Engineer: The starting design is a helical minibinder of 65 residues against a CarD family transcriptional regulator from Alphaproteobacteria. How does it sit?

Target: MPSKKLDFKTGQYVVYPTQGVGKLLRIEEQTIAGQKIKMLVIDFDRNHMTLRVPVDRAEISGLRPLTSAKKMDEAIASAKGKAGAKRMIWARRAQQYEENINSGDPMKLAEVVRDLQRRSASDTMTFSARQLYLRALERMAQEFAVLHKMDLDAASEKIEDILGVPKEIDLNAADEDDEDDEEPDEDES

Starting binder: NIEKWGENFKFFIQFFFGDDSPEITKKFKKFFEKYKDEAPDIPDDDDEFLDLLDKALKAFLAELQ

The two are predicted to dock like this:
Amino acid sequence: MPSKKLDFKTGQYVVYPTQGVGKLLRIEEQTIAGQKIKMLVIDFDRNHMTLRVPVDRAEISGLRPLTSAKKMDEAIASAKGKAGAKRMIWARRAQQYEENINSGDPMKLAEVVRDLQRRSASDTMTFSARQLYLRALERMAQEFAVLHKMDLDAASEKIEDILGVPKEIDLNAADEDDEDDEEPDEDES
Amino acid sequence: NIEKWGENFKFFIQFFFGDDSPEITKKFKKFFEKYKDEAPDIPDDDDEFLDLLDKALKAFLAELQ
């Protein structure tokens, strides 16, 4: 069977589950180990990486075109919901979040963002939870940025604005008068 | 760098052998660790990169026989 199940075009943006958004620079044919192999040359500028993916392996590897703006909007909307129940210990939840991030699926990315976003300005997060959140947010923002023709930082900010994520306390500005910040659990409404 | 090269090499191993070969995966990991210790610098030039990839793949295939 020919290997042309997906029809990728030069200049097209694509998504690879473990690398995020890349740009198809060209399609080339080279002889490697005695076989003529048609391959996609994809640049992942954010990661400073160029991958050469045989066309025959593209679909199986999880390579896909950008999601639609409509499906991205649905994914972001799903991230507005309440966090899922915490039925497992953190180690198991973190493993599930890793799998969701590496799936490349916008709806699964949205689940990570939903569950791990800050819900109040004083909310504290562990380092590992924050890293998982930021990775999932960046993956969504990479596609959002291309879909809406903005840079990555603006896309991240826009997504968080849509979700209502509180801005992190600016310690430099907030700390001019603050010499003791040892009791973070004060709640005033 | 060497990790970027390894990702590309993995795609070609999967092209030749498919996705579900634990034995090949184990042999690849051993080959890659040895290769990493002895490999030249990974070139930026596409022709040199592809030549290096071709030679490495041939060496790996030879070890499987």

Analyst: Every structure and outcome here is computed, and none is measured. Binder helix 1 lies along the target's strands, with F11 on target Y16, L51 and V53, and F12, F15 and F16 around target I37. Binder N8 hydrogen-bonds to the backbone of target R52, and D19, in a loop, pairs with target R57. From helix 3, D46 forms salt bridges with target R26 and R52, while D54 bonds to the backbone of target A33.

Engineer: Does the binder attach better after K4M and L50E?

Analyst: No, it is predicted to attach less well. Binder K4 touches target M49 and the H48 backbone, and L50 rests on target Q30. The mutant has no reliable placement, so neither edit can be singled out.

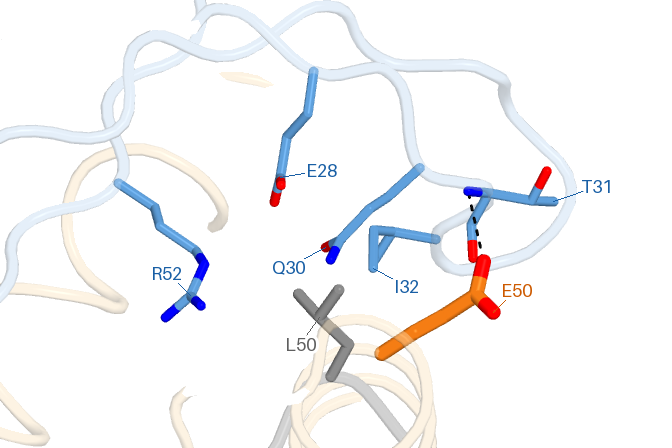
L50E near target E28, Q30 and R52, with the old side chain gray, the new one orange and the target blue. Each close-up shows one of several predicted models, with close polar atoms joined by dashes; the text counts only contacts that most of the models share.

Engineer: Does F11L help or harm binding?

Analyst: It helps, in the prediction. Leucine keeps the ring's contacts with target L51 and V53 but gives up Y16. A smaller hydrophobic side chain probably fits this strand surface more comfortably. This mutant becomes the baseline.

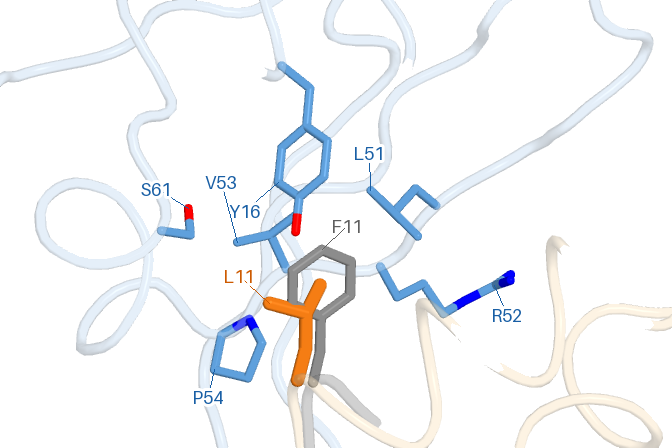
F11L with target Y16, L51 and V53.

Engineer: Do F15V and D46E leave binding unchanged?

Analyst: No, predicted binding goes down, and the pose becomes uncertain. In the baseline, binder F15 covers target I37 and P54, and D46 pairs with arginines. Valine may be too short to replace the ring, though the edits are not separated.

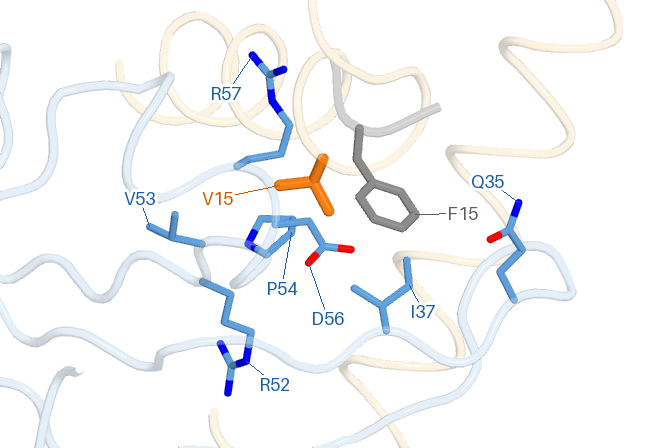
F15V, laid onto the earlier pose, near target I37, P54 and R57.

Engineer: Is binding lower or higher after E3D and K4Q?

Analyst: Neither; it is modelled as essentially the same. Binder position 3 has no lasting contact either way. Q4 stays on target M49 and adds a bond to the N47 backbone, while binder Q14 stops leaning on target R57. The baseline stands.

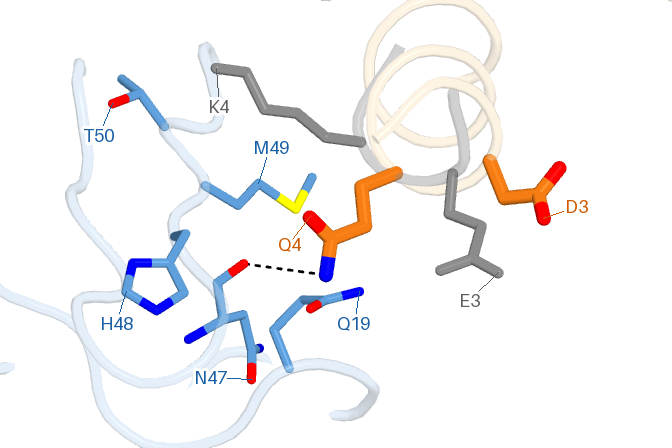
K4Q and E3D near target N47, H48 and M49.

Engineer: With F12L and Q14D, does it attach better?

Analyst: Yes, it is expected to, and both edits enter the baseline. Binder F12 spans target I32, I37, M39, R52 and P54, whereas leucine touches only I32. D14 loses the glutamine's hydrogen bond to target R57. Elsewhere, binder N8 gains a bond to the target T50 backbone, and L50 and L57 settle on target R52 and A33. Shedding bulk may let the helices seat better, but neither edit is isolated.

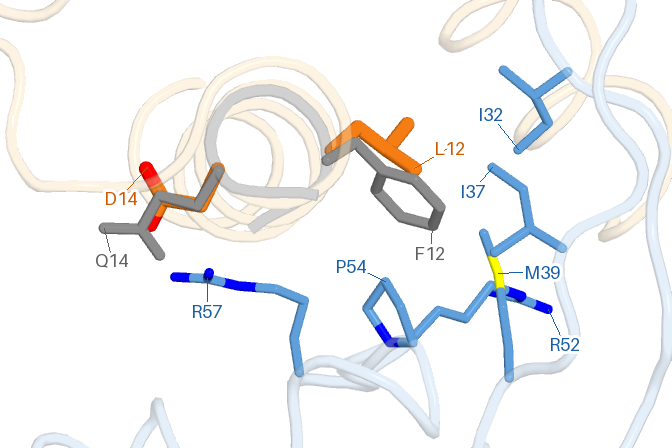
F12L and Q14D with target I32, I37, M39 and R57.

Engineer: Is I24T a help or a harm?

Analyst: A predicted harm. Neither side chain at this helix 2 position holds on to the target, so contacts do not explain it. A small polar residue may support the binder's own fold less well.

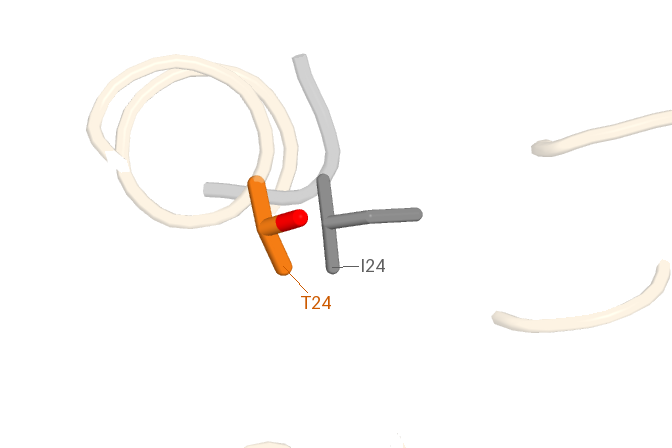
I24T, with no target residue close enough to draw.

Engineer: Is binding unchanged by L11V and D19S?

Analyst: No, computed binding falls. Binder V11 trades target L51 for P54 while keeping V53, and uncharged S19 loses the salt bridge to target R57. Either loss could matter, and a new bond from binder K4 to the target H48 backbone does not compensate.

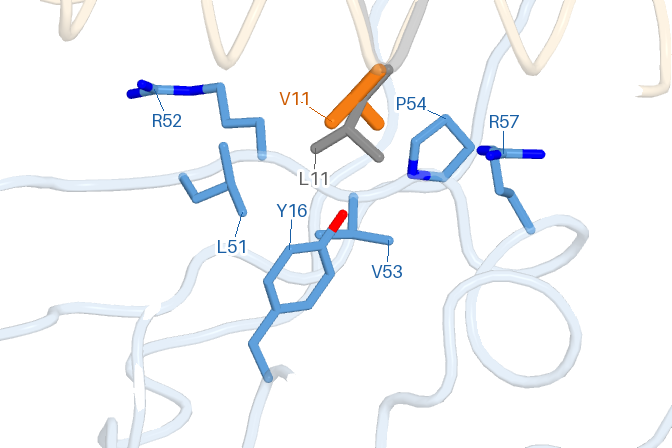
L11V with target L51, V53 and P54.

Engineer: Do K4D and D14N make binding lower or higher?

Analyst: Neither, by prediction, so they are not kept. Binder D4 drops the lysine's bond to the target N47 backbone but stays on M49. N14, like the aspartate, only grazes target R57. Neither charge appears essential.

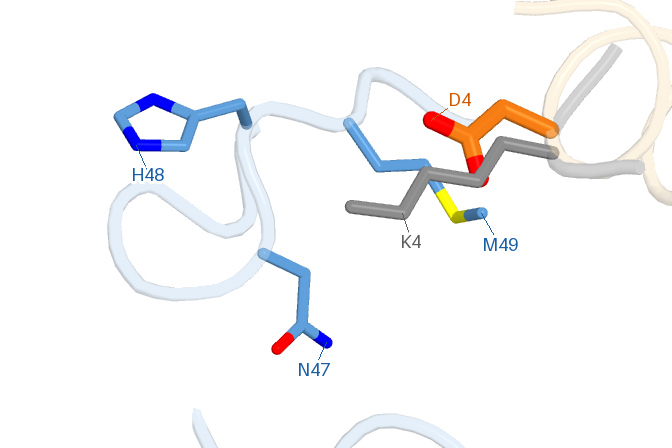
K4D beside target N47, H48 and M49.

Engineer: Does it attach better with K4Y and E7F?

Analyst: No, it is modelled about as before, and the baseline stays. Binder Y4 lies against target N47 and M49, without the backbone bond. F7 replaces a hydrogen bond to target Q19 with packing on Y16, Q19 and L51. The added packing may merely offset the lost bonds.

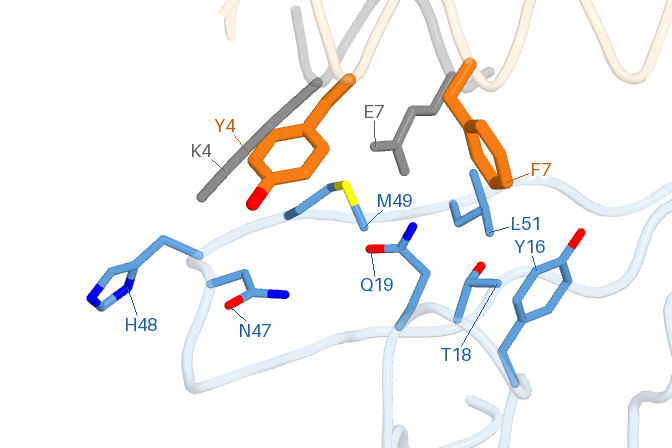
E7F and K4Y with target Y16, Q19, M49 and L51.

Engineer: Does D54E help or harm?

Analyst: It harms predicted binding. Glutamate keeps the bond to the target A33 backbone and adds packing on I32 and A33, but binder L57 and K58 lose touch with A33. The longer side chain probably holds helix 3 away from that loop.

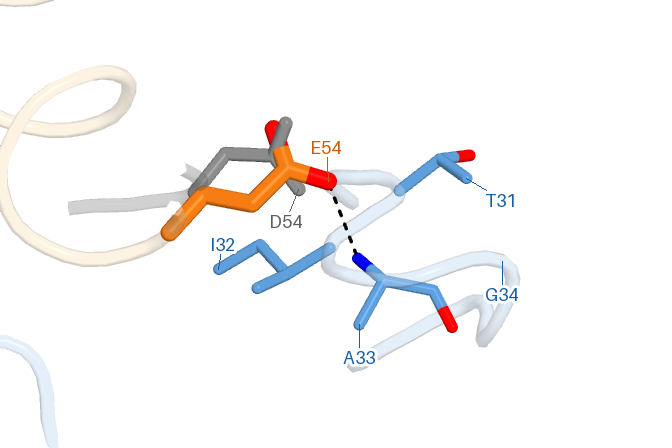
D54E beside target I32 and A33.

Engineer: Do K4I and F15M leave binding where it is?

Analyst: No, it is expected to weaken. Binder I4 swaps its backbone bond for packing on target Q19, M49 and L51. M15 keeps target P54 and R57 but misses I37. Binder N1 and E7 gain contacts, while N8 loses its bond to target T50. A flexible methionine may cover the patch less well than a ring, though both edits remain suspects.

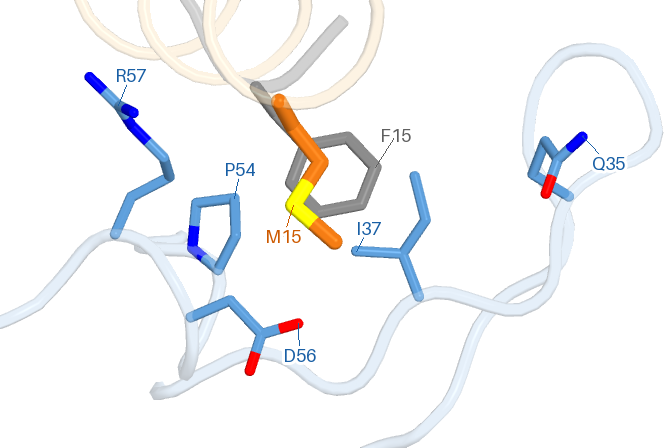
F15M with target I37, P54 and R57.

Engineer: After E7D and F15I, is binding lower or higher?

Analyst: Far lower in the prediction, with no dependable pose. Aspartate may be too short for binder E7's bond to target Q19, and branched isoleucine may not replace the ring on target I37, P54 and R57. Both also tend to suit helices less well.

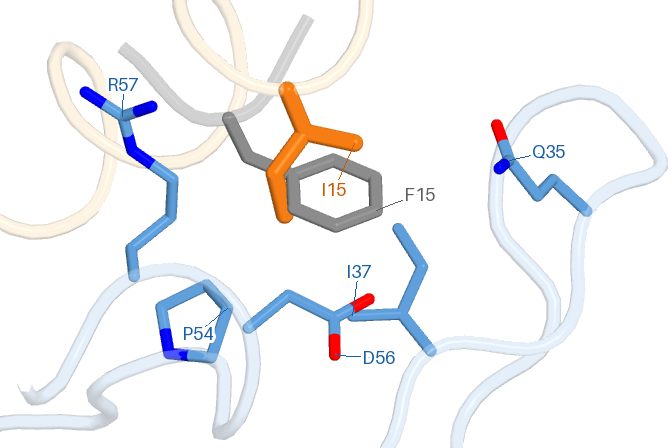
F15I near target I37, P54 and R57.

Engineer: Do F15Y and F49Y make it attach better?

Analyst: No, the modelled attachment is poorer. Binder Y15 keeps the same target partners, and Y49 only brushes target T50 and R52. Binder N8 gains packing on target R52 but loses its T50 bond. The added hydroxyls may shift the fit, but the cause is unclear.

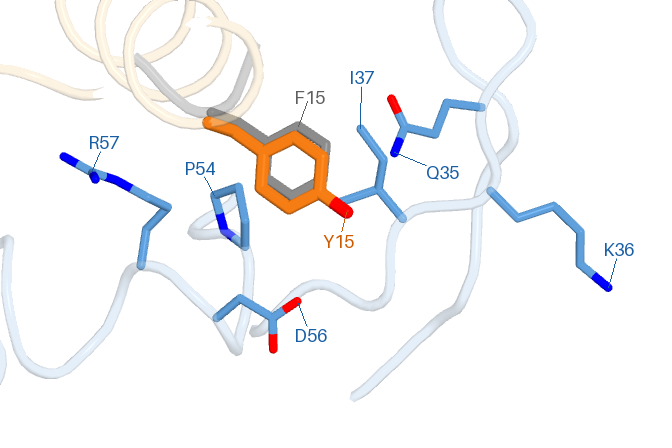
F15Y with target I37, P54 and R57.

Engineer: Do K4V and L57I help or harm?

Analyst: Neither, really, in the prediction, so the baseline holds. Binder V4 keeps target M49 without the backbone bond, and position 57 moves from target A33 to I32, which binder L12 leaves. Binder E7 gains a bond to target Y16. N8 again loses its T50 bond, so that loss need not be costly.

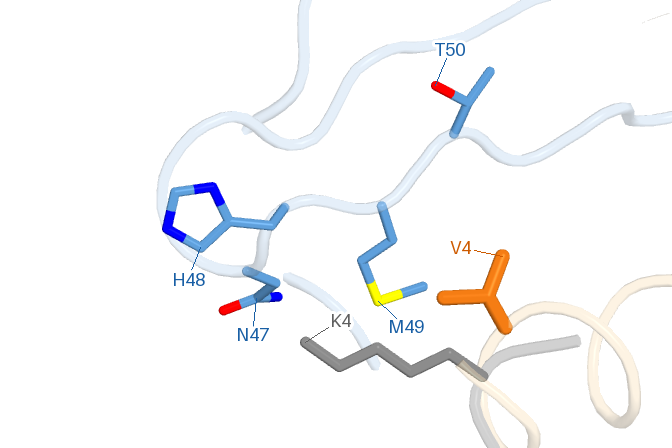
K4V beside target N47 and M49.

Engineer: Is binding the same after F28Y and D45N?

Analyst: No, predicted binding rises, and both edits join the baseline. Neither position, in helix 2 or the loop before helix 3, has a steady target contact before or after. Binder K4 gains a bond to the target H48 backbone, but the contacts hardly explain the gain.

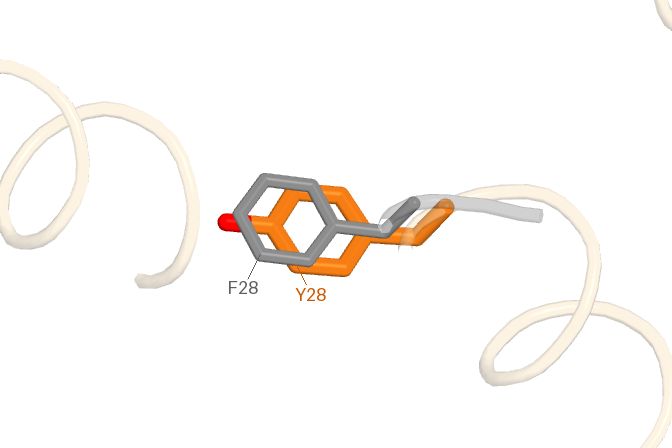
F28Y, with no target residue near enough to draw.

Engineer: Is it lower or higher with L12D and L61A?

Analyst: Predicted binding is far lower, and no trustworthy pose emerges. Binder L12 rests on target I32, while L61 only skims target A33. A charge against that hydrophobic surface is probably costly, though trimming L61 could also loosen the binder's core.

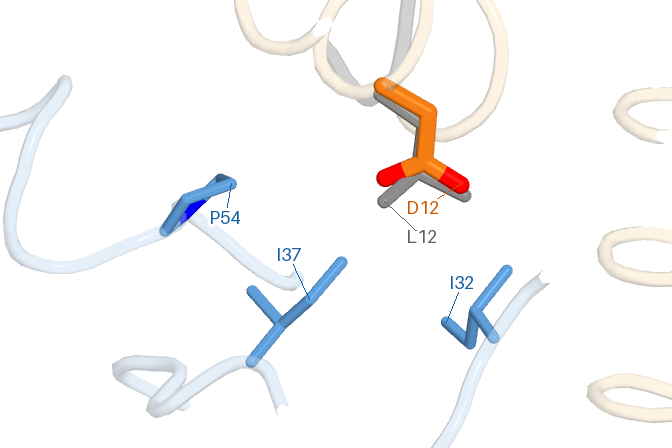
L12D, laid onto the earlier pose, near target I32, I37 and P54.

Engineer: Does it attach better after K4E and D46E?

Analyst: Yes, it is predicted to, and both are kept. Binder E4 stays on target M49 and bonds to the T50 backbone instead of N47 and H48. E46 retains the salt bridges to target R26 and R52 and adds packing on R52, despite nearing the like charge of target E28. Neither edit earns sole credit, but this suggests F15V was the trouble in the earlier D46E mutant.

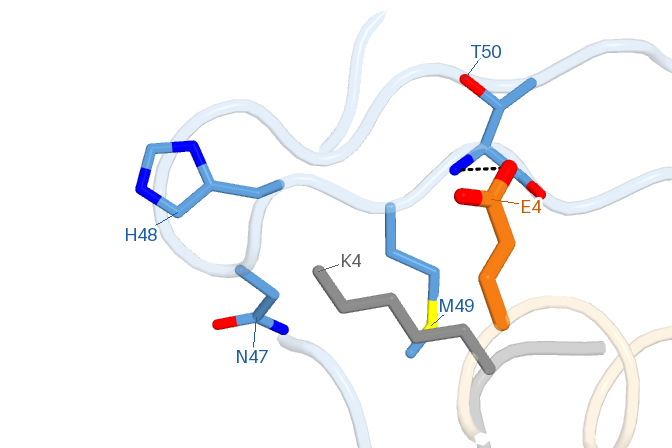
K4E with target N47, H48, M49 and T50.

Engineer: Which design is best overall?

Analyst: That one, carrying K4E, F11L, F12L, Q14D, F28Y, D45N and D46E. Its modelled interface is confident, and it is predicted to bind far better than the start.

Final binder: NIEEWGENFKLLIDFFFGDDSPEITKKYKKFFEKYKDEAPDIPDNEDEFLDLLDKALKAFLAELQ

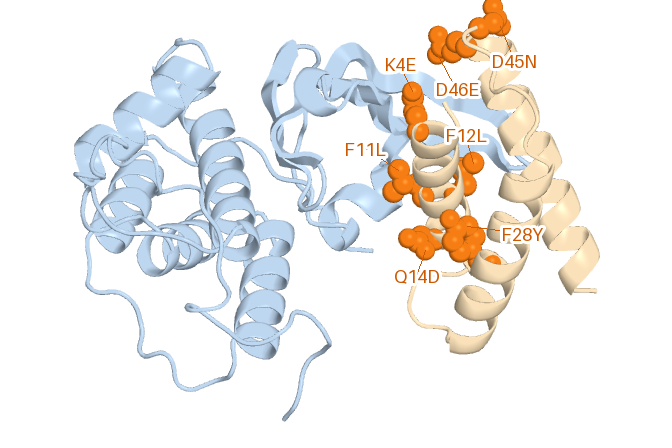
The whole final complex, with the target pale blue, the binder pale orange and side chains that differ from the start as orange spheres.

Engineer: What does this target want from a binder?

Analyst: The predictions favor a hydrophobic face on helix 1: leucine at binder 11 against target L51 and V53, leucine at 12 against I32, and phenylalanines at 15 and 16 around I37. Every mutant replacing F15 fares worse, though each carries another edit. Around that face, they favor binder N8 bonding to the target's strand backbone, acids at 19 and 46 facing the target's arginines, and a short aspartate at 54, with L57 and K58 resting on target A33. Binder position 4 tolerates varied side chains beside target M49.

They argue against lengthening binder D54 or putting threonine at 24, even though that position is off the interface. Less certainly, since the edits come in pairs, they disfavor a charge at 12, valine at 11 and losing the acid at 19.